Researcher: The target is the ribosomal subunit interface protein.

Target sequence: MDVKIQTVHFESDEKLIEFVRKKLDKLNTFHDRITKVDVFLKLDNVVHTLKDKIVELRVHVPKRDFFVKASSKSFEESFDNAYLSLINQLKRQKEKQAA

Starting nanobody, numbered sequentially along the chain: AVQLQASGGGFVQPGGSLRLSCAASGFTSSKRLMGWFRQAPGKEREFVSAISGSGSYTYYADSVKGRFTISRDNSKNTVYLQMNSLRAEDTATYYCARLKPGYYSNGRDEADYAVWGQGTQVTVSS

The two are predicted to dock like this:
Amino acid sequence: MDVKIQTVHFESDEKLIEFVRKKLDKLNTFHDRITKVDVFLKLDNVVHTLKDKIVELRVHVPKRDFFVKASSKSFEESFDNAYLSLINQLKRQKEKQAA
Amino acid sequence: AVQLQASGGGFVQPGGSLRLSCAASGFTSSKRLMGWFRQAPGKEREFVSAISGSGSYTYYADSVKGRFTISRDNSKNTVYLQMNSLRAEDTATYYCARLKPGYYSNGRDEADYAVWGQGTQVTVSS
Repeated sequence: MDVKIQTVHFESDEKLIEFVRKKLDKLNTFHDRITKVDVFLKLDNVVHTLKDKIVELRVHVPKRDFFVKASSKSFEESFDNAYLSLINQLKRQKEKQAA
Repeated sequence: AVQLQASGGGFVQPGGSLRLSCAASGFTSSKRLMGWFRQAPGKEREFVSAISGSGSYTYYADSVKGRFTISRDNSKNTVYLQMNSLRAEDTATYYCARLKPGYYSNGRDEADYAVWGQGTQVTVSS
């Protein structure tokens, strides 16, 4: 599984990056054919947005990509929200294939 | 422009040790992940090791784990690769590289690197 993490409009600290990596290491327990995960950490510069820490996850498997996005006051919260959404989507797809 | 100077290669017997250095020079205001790759004659260039900008996180190819240690001295803008228990299959040209700005991968994909050193030859033979 190839993991690419990129930032837009800021430089990340290493603790945030390793938080993301540790969470993504668990993805293989949900889907063993994941080939690549793209993570985008974006700082929204809209003046009135308190939830300006955006996380986008794009997960590549044979025949299909999954995409989730969340925003919050922190990247860690945004990542956890996006990650939960992704896990739910992967579970639904796995249950559909097993039926 | 950032430039990388790789050095420390040489000829060594099996079981021996070498220490490679990669000195960065030029204008840079931020620390960045640095990686080592190697290419043997007739083979594709392959990942060896990488170290995060602070030095707190290190990554290794399975073939070198336990034998090679990557470290850095940020006061000298230099990354080191200590190579112990060298084997004939470690013979290659070793290249250091610096990750693209805004990228935070584990350094395994050579396409994620923006700046490359010229390489230093390591030869392990009886």

Modeller: All structures here are computed, and the effects on binding are predictions that no experiment has tested.

Researcher: With the starting nanobody as the reference, what comes of S52->R, S54->K and Y59->N in its CDR2 loop?

Modeller: The design ranks about the same, so the reference stays. Two small hydroxyl side chains become long, positive ones, and an aromatic ring gives way to an amide. Neither nanobody has a reliable placement on the target, so the added charges have no identifiable partners.

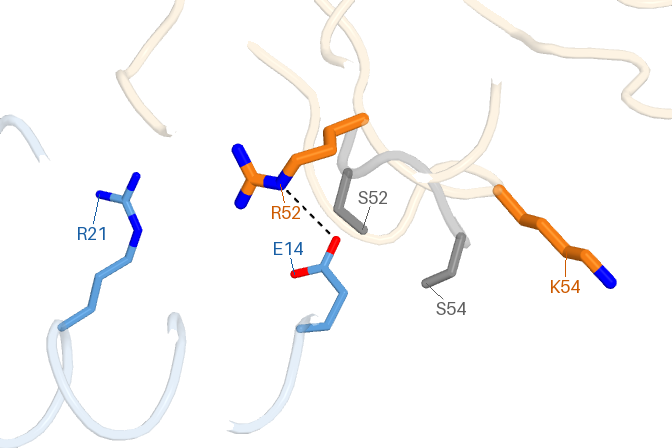
Binder swaps S52->R and S54->K are shown with target E14 and R21, with old side chains gray, new ones orange and target residues blue. Dashes in these pictures mark polar contacts in a single prediction; the discussion ignores those that don't recur across predictions.

Researcher: What about Y104->A in CDR3?

Modeller: It ranks worse. Alanine removes the ring and its hydroxyl, which suggests that something about tyrosine is useful here. With the binding position uncertain before and after, I cannot name a lost contact.

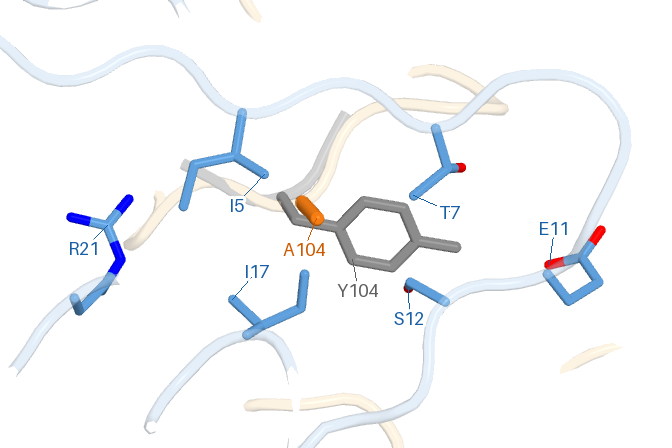
Binder swap Y104->A is shown with target I5, T7, S12 and I17.

Researcher: And Y103->F, Y104->D and D109->P together, all in CDR3?

Modeller: This design also ranks worse than the reference. It removes a hydroxyl, replaces a ring with an acid, and trades another acid for a proline that restricts the backbone. Any of these could matter, and the docking is too uncertain to separate them.

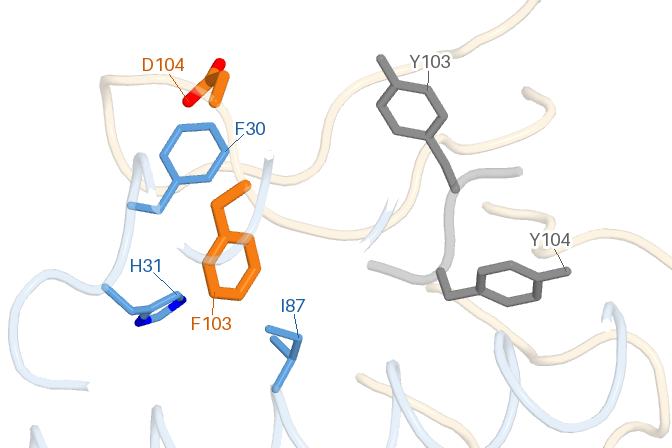
Binder swaps Y104->D and Y103->F appear with target F30, H31 and I87, with the old binder laid onto the new pose.

Researcher: How does G53->R in CDR2 fare alongside G102->A and Y104->F in CDR3?

Modeller: The ranking is worse. Replacing two glycines limits the shapes the loops can adopt, while phenylalanine keeps the ring at 104 without its hydroxyl. No dependable arrangement emerges, so the cause remains open.

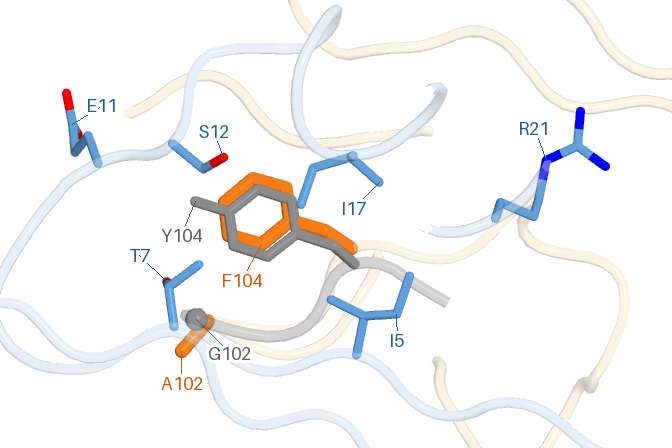
Binder swaps Y104->F and G102->A are drawn with target I5, T7, E11 and I17.

Researcher: What does S52->T do alone in CDR2?

Modeller: It leaves the ranking essentially unchanged. Threonine keeps serine's hydroxyl and adds a methyl group. Where serine has no assignable contacts, T52 rests against target E14 and hydrogen bonds to it. That brings no clear advantage, so the reference keeps serine.

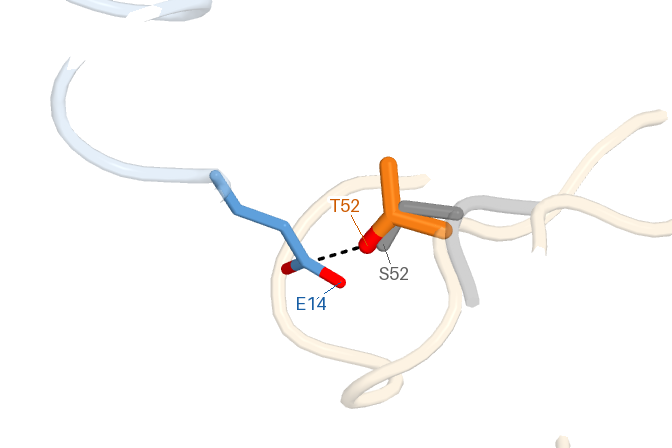
Binder swap S52->T is shown with target E14.

Researcher: What happens with Y104->M in CDR3?

Modeller: That ranks worse, and the nanobody's placement is unresolved. Methionine is fairly large and hydrophobic, but flexible and not aromatic. Taken with the alanine result, this suggests that hydrophobic character alone does not replace what tyrosine offers.

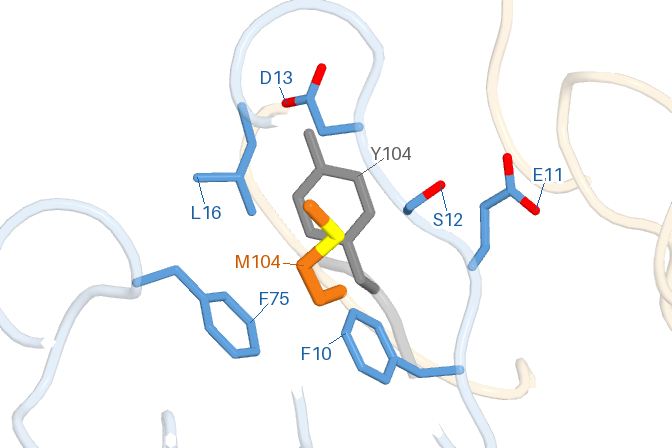
Binder swap Y104->M appears with target F10, E11, L16 and F75, with the old binder overlaid on the new pose.

Researcher: And S52->H in CDR2?

Modeller: It ranks level with the reference, which is still the starting nanobody. Histidine brings a polar ring, but no trustworthy binding position comes with it. On this background, the ranking seems fairly indifferent to the side chains tried at 52.

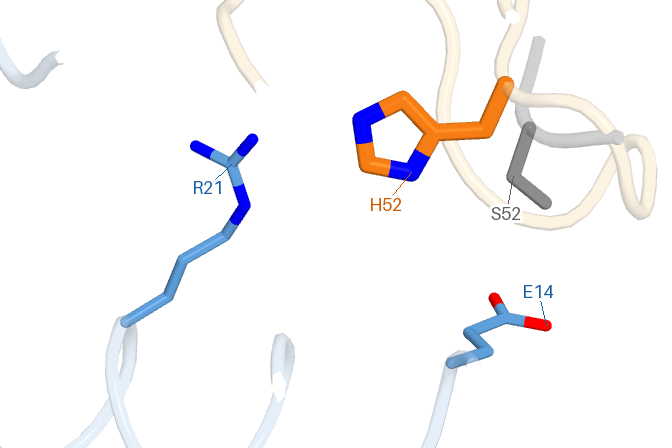
Binder swap S52->H is drawn with target E14 and R21.

Researcher: What about S56->E in CDR2 with D112->K in CDR3?

Modeller: The pair ranks worse. One loop gains a negative charge, while the other has a negative charge reversed. Poorer charge matching is possible, but without a settled complex I cannot establish that or blame either swap.

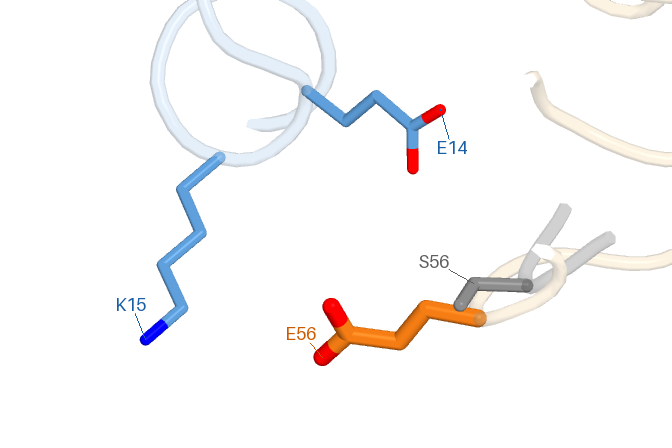
Binder swap S56->E is shown with target E14 and K15.

Researcher: How does G102->N in CDR3 fare?

Modeller: It ranks better and becomes the reference. The previously uncertain complex now has a defined arrangement, in which binder N102 pairs its backbone with that of target T7 and also hydrogen bonds to T7 through a side chain. T7 lies in a strand, where backbone groups can pair with an extended loop. Asparagine plausibly helps by restraining the loop and supplying a polar group suited to threonine.

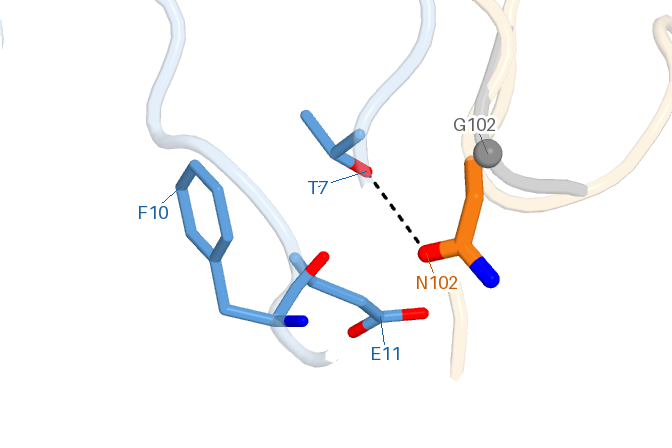
Binder swap G102->N appears with target T7, F10 and E11.

Researcher: With N102 carried forward, what does D109->W do in CDR3?

Modeller: The design ranks far worse. In the reference, binder D109 forms a salt bridge with target K4, although it also sits near the negative target D2. Tryptophan removes the charge and adds a bulky ring, and the nanobody no longer docks reliably. I infer that the lost attraction, the added bulk or both outweigh any relief from repulsion.

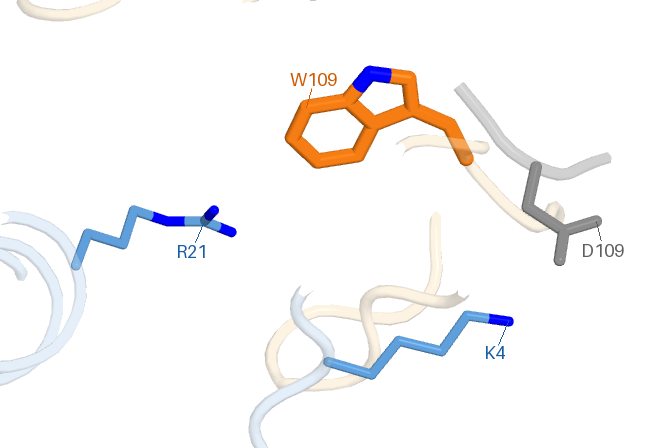
Binder swap D109->W is shown with target K4 and R21, with the variant laid onto the earlier design's pose.

Researcher: And S56->G in CDR2?

Modeller: There is no real change in rank, and the swap is not kept. Binder S56 only grazes target E14, and glycine makes no consistent contact. The serine side chain seems to contribute little in this reference.

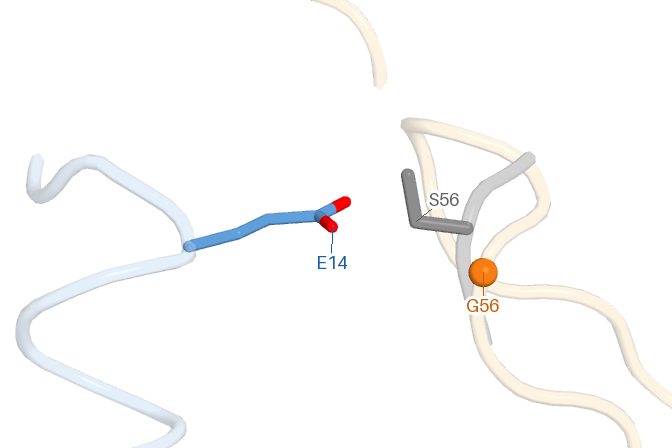
Binder swap S56->G is drawn with target E14.

Researcher: What about S52->T combined with Y57->H, both in CDR2?

Modeller: Together they rank better, and both enter the reference. Binder Y57 lies against target E18 on a helix, whereas H57 hydrogen bonds to it. Position 52 shifts from brushing target E14 to brushing target R21. Elsewhere, binder S56 gains a hydrogen bond to target E14, and binder Y104 loses its packing against target T7.

Hydrogen bond donors should suit this acidic stretch of helix. Histidine is a tempting explanation, but the neutral result for S52->T alone comes from a different background, so the credit belongs to the pair.

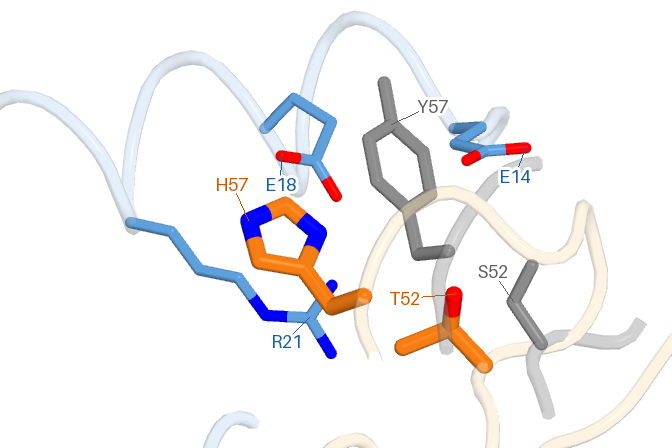
Binder swaps Y57->H and S52->T appear with target E14, E18 and R21.

Researcher: How do S30->T in CDR1, T52->V in CDR2 and S105->I in CDR3 fare?

Modeller: They rank far worse. The old residues make only glancing contacts: binder S30 with target E11, binder T52 with target R21, and binder S105 with target V3, K4 and R21. After the swaps, the whole placement becomes uncertain. Such light contacts do not explain so large a drop, though isoleucine might crowd the strand or valine might lack a useful hydroxyl.

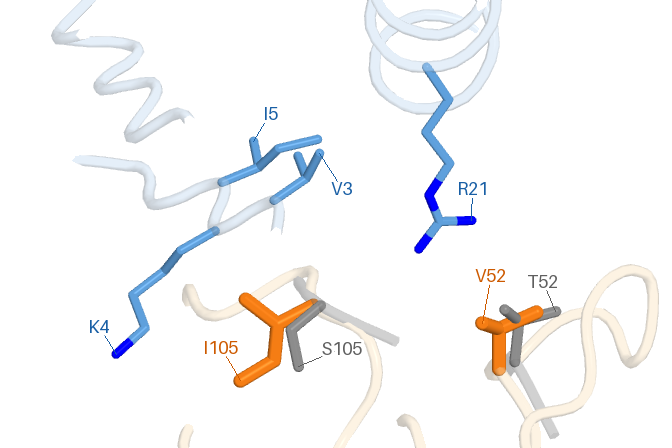
Binder swaps S105->I and T52->V are shown with target V3, K4, I5 and R21.

Researcher: What if S56->G in CDR2 and D109->W in CDR3 come together?

Modeller: The result ranks far worse. This reference has a hydrogen bond from binder S56 to target E14 and a salt bridge from binder D109 to target K4, while the variant has no convincing docked position. D109->W is the likelier cause, given its effect alone. However, serine now has a bond to lose, so glycine may no longer be harmless.

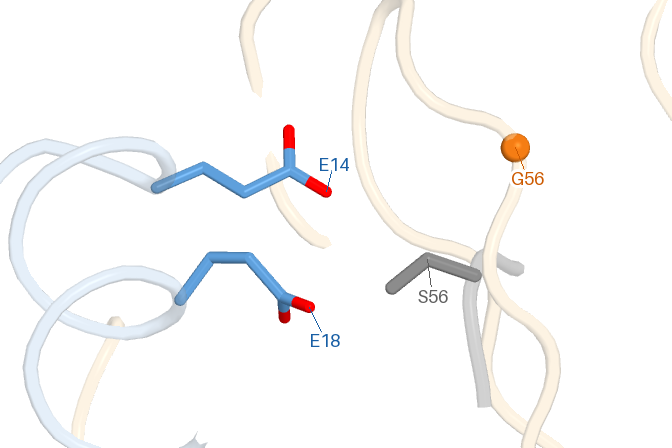
Binder swap S56->G is drawn with target E14 and E18.

Researcher: And Y104->F, S105->G and D112->S within CDR3?

Modeller: The design ranks about even, so the reference stands. Binder F104 preserves tyrosine's backbone bond to target I5 and its packing against I5 and I17, while trading target S12 for T7. G105, like serine, only skims the target. S112 gives up aspartate's salt bridge and close fit with target K4.

Binder Y103 gains a hydrogen bond to target Q6, and binder N106 gains bonds to the backbone of target M1 and V3. Meanwhile, binder S54 and S56 lose theirs to target E14. The gains and losses may roughly cancel.

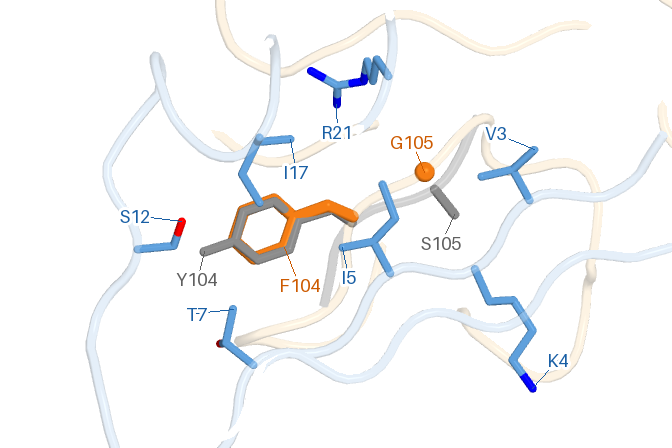
Binder swaps Y104->F and S105->G appear with target V3, K4, I5, T7 and I17.

Researcher: What comes of L33->D in CDR1 with L99->G and R108->Y in CDR3?

Modeller: This design ranks far better and becomes the reference with all three swaps. None of the old residues has a lasting target contact. Now binder D33 forms a salt bridge with target R21, and binder Y108 lies against target D2. G99 still makes no consistent contact, so any effect it has is probably indirect.

The surroundings shift too. Binder K31 gains a salt bridge with target E14, binder T52 settles against target R21, and binder S54 hydrogen bonds to target E18. Binder S56 loses its bond to target E14, and binder N102 and Y104 lose packing against target T7 and S12, respectively. Better charge matching along the helix is a plausible reason for the gain, but no single swap is isolated.

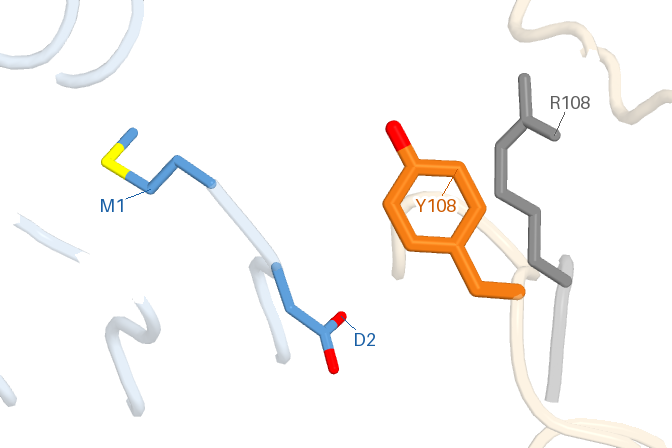
Binder swap R108->Y is shown with target M1 and D2.

Researcher: What does N102->L do in CDR3?

Modeller: It ranks far worse. Leucine keeps the backbone pairing with target T7 but loses asparagine's additional hydrogen bond to it. The salt bridge between binder K31 and target E14 also disappears. Since the two side chains are broadly similar in size, the polar amide appears to matter, and backbone pairing alone seems insufficient.

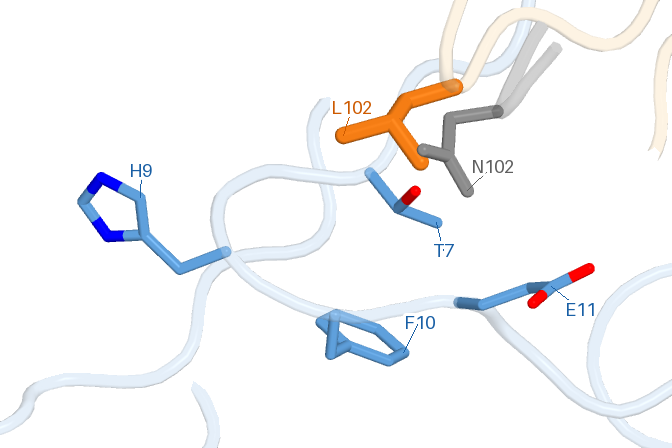
Binder swap N102->L is drawn with target T7, H9, F10 and E11.

Researcher: How about S105->T in the same loop?

Modeller: That one ranks worse. Both serine and threonine sit against target K4. Binder N102 regains packing against target T7, and binder D109 is no longer close to the like charge of target D2. Those changes look favorable, so the contacts do not explain the outcome. A branched side chain may suit this part of the loop less well.

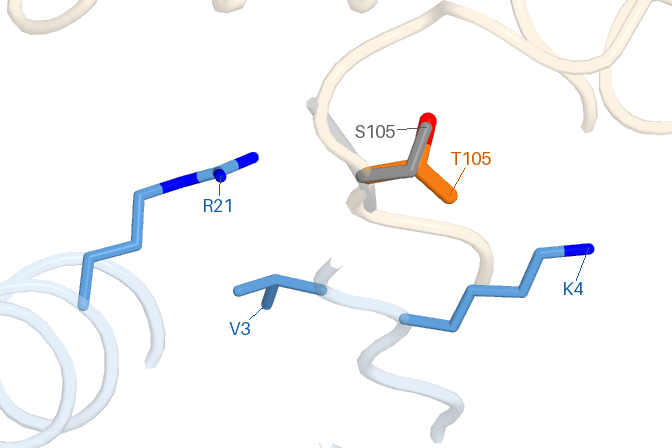
Binder swap S105->T appears with target V3, K4 and R21.

Researcher: And S54->T with Y59->L in CDR2?

Modeller: The pair ranks far worse, leaving the reference in place. Binder T54 keeps serine's hydrogen bond to target E18 and adds packing against E14 and E18. Binder L59 loses tyrosine's faint contact with target R21. These small differences do not account for the drop. The ring might support the loop, or the extra methyl might fit poorly among acidic groups.

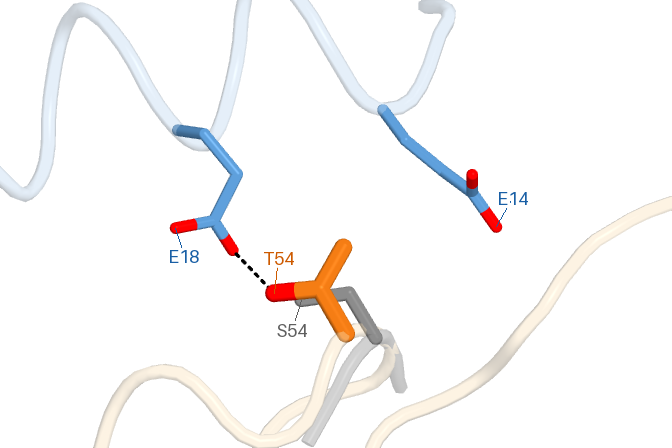
Binder swap S54->T is shown with target E14 and E18.

Researcher: Which design is best overall?

Modeller: It is the one carrying L33->D, S52->T, Y57->H, L99->G, G102->N and R108->Y. It ranks far better than the start, and its interface is predicted with confidence.

Final sequence: AVQLQASGGGFVQPGGSLRLSCAASGFTSSKRDMGWFRQAPGKEREFVSAITGSGSHTYYADSVKGRFTISRDNSKNTVYLQMNSLRAEDTATYYCARGKPNYYSNGYDEADYAVWGQGTQVTVSS

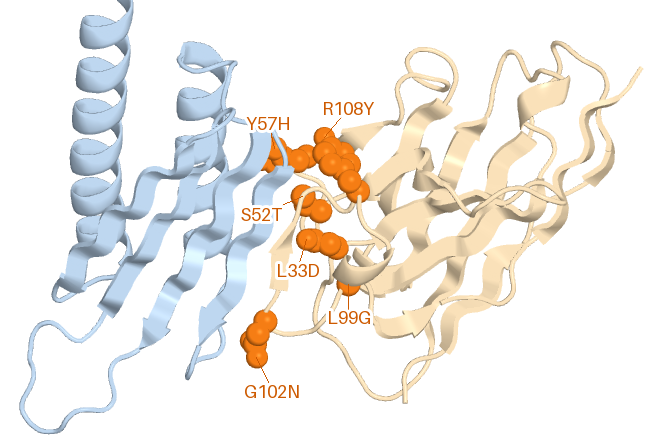
The whole final complex shows the target in pale blue and the binder in pale orange, with side chains that differ from the start as orange spheres.

Researcher: What does this target want from a binder?

Modeller: The predictions favor a CDR3 that runs along the target's first strand, with binder N102, Y104 and N106 pairing backbone to backbone with target T7, I5 and V3. Position 102 favors a polar amide, and 104 an aromatic ring against target I5 and I17. Binder Y103 covers target K4 and Q6, binder Y108 meets target D2, and a small residue suits 105. Aspartates at binder 109 and 112 pair with target K4, with stronger evidence for 109.

Along the helix, the predictions favor complementary charges and hydrogen bonding groups. Binder K31 pairs with target E14, and binder D33 with target R21. Binder S54 and S56 bond to target E18, while binder T52 and H57 rest against target R21, with H57 now bonding to target D25. Support for these comes mostly from combined swaps and the final model.

The predictions argue against leucine at 102, alanine or methionine at 104, branching at 105, tryptophan at 109, and threonine at 54 combined with leucine at 59. They favor keeping the strand pairing and its aromatic packing while matching the charges around it.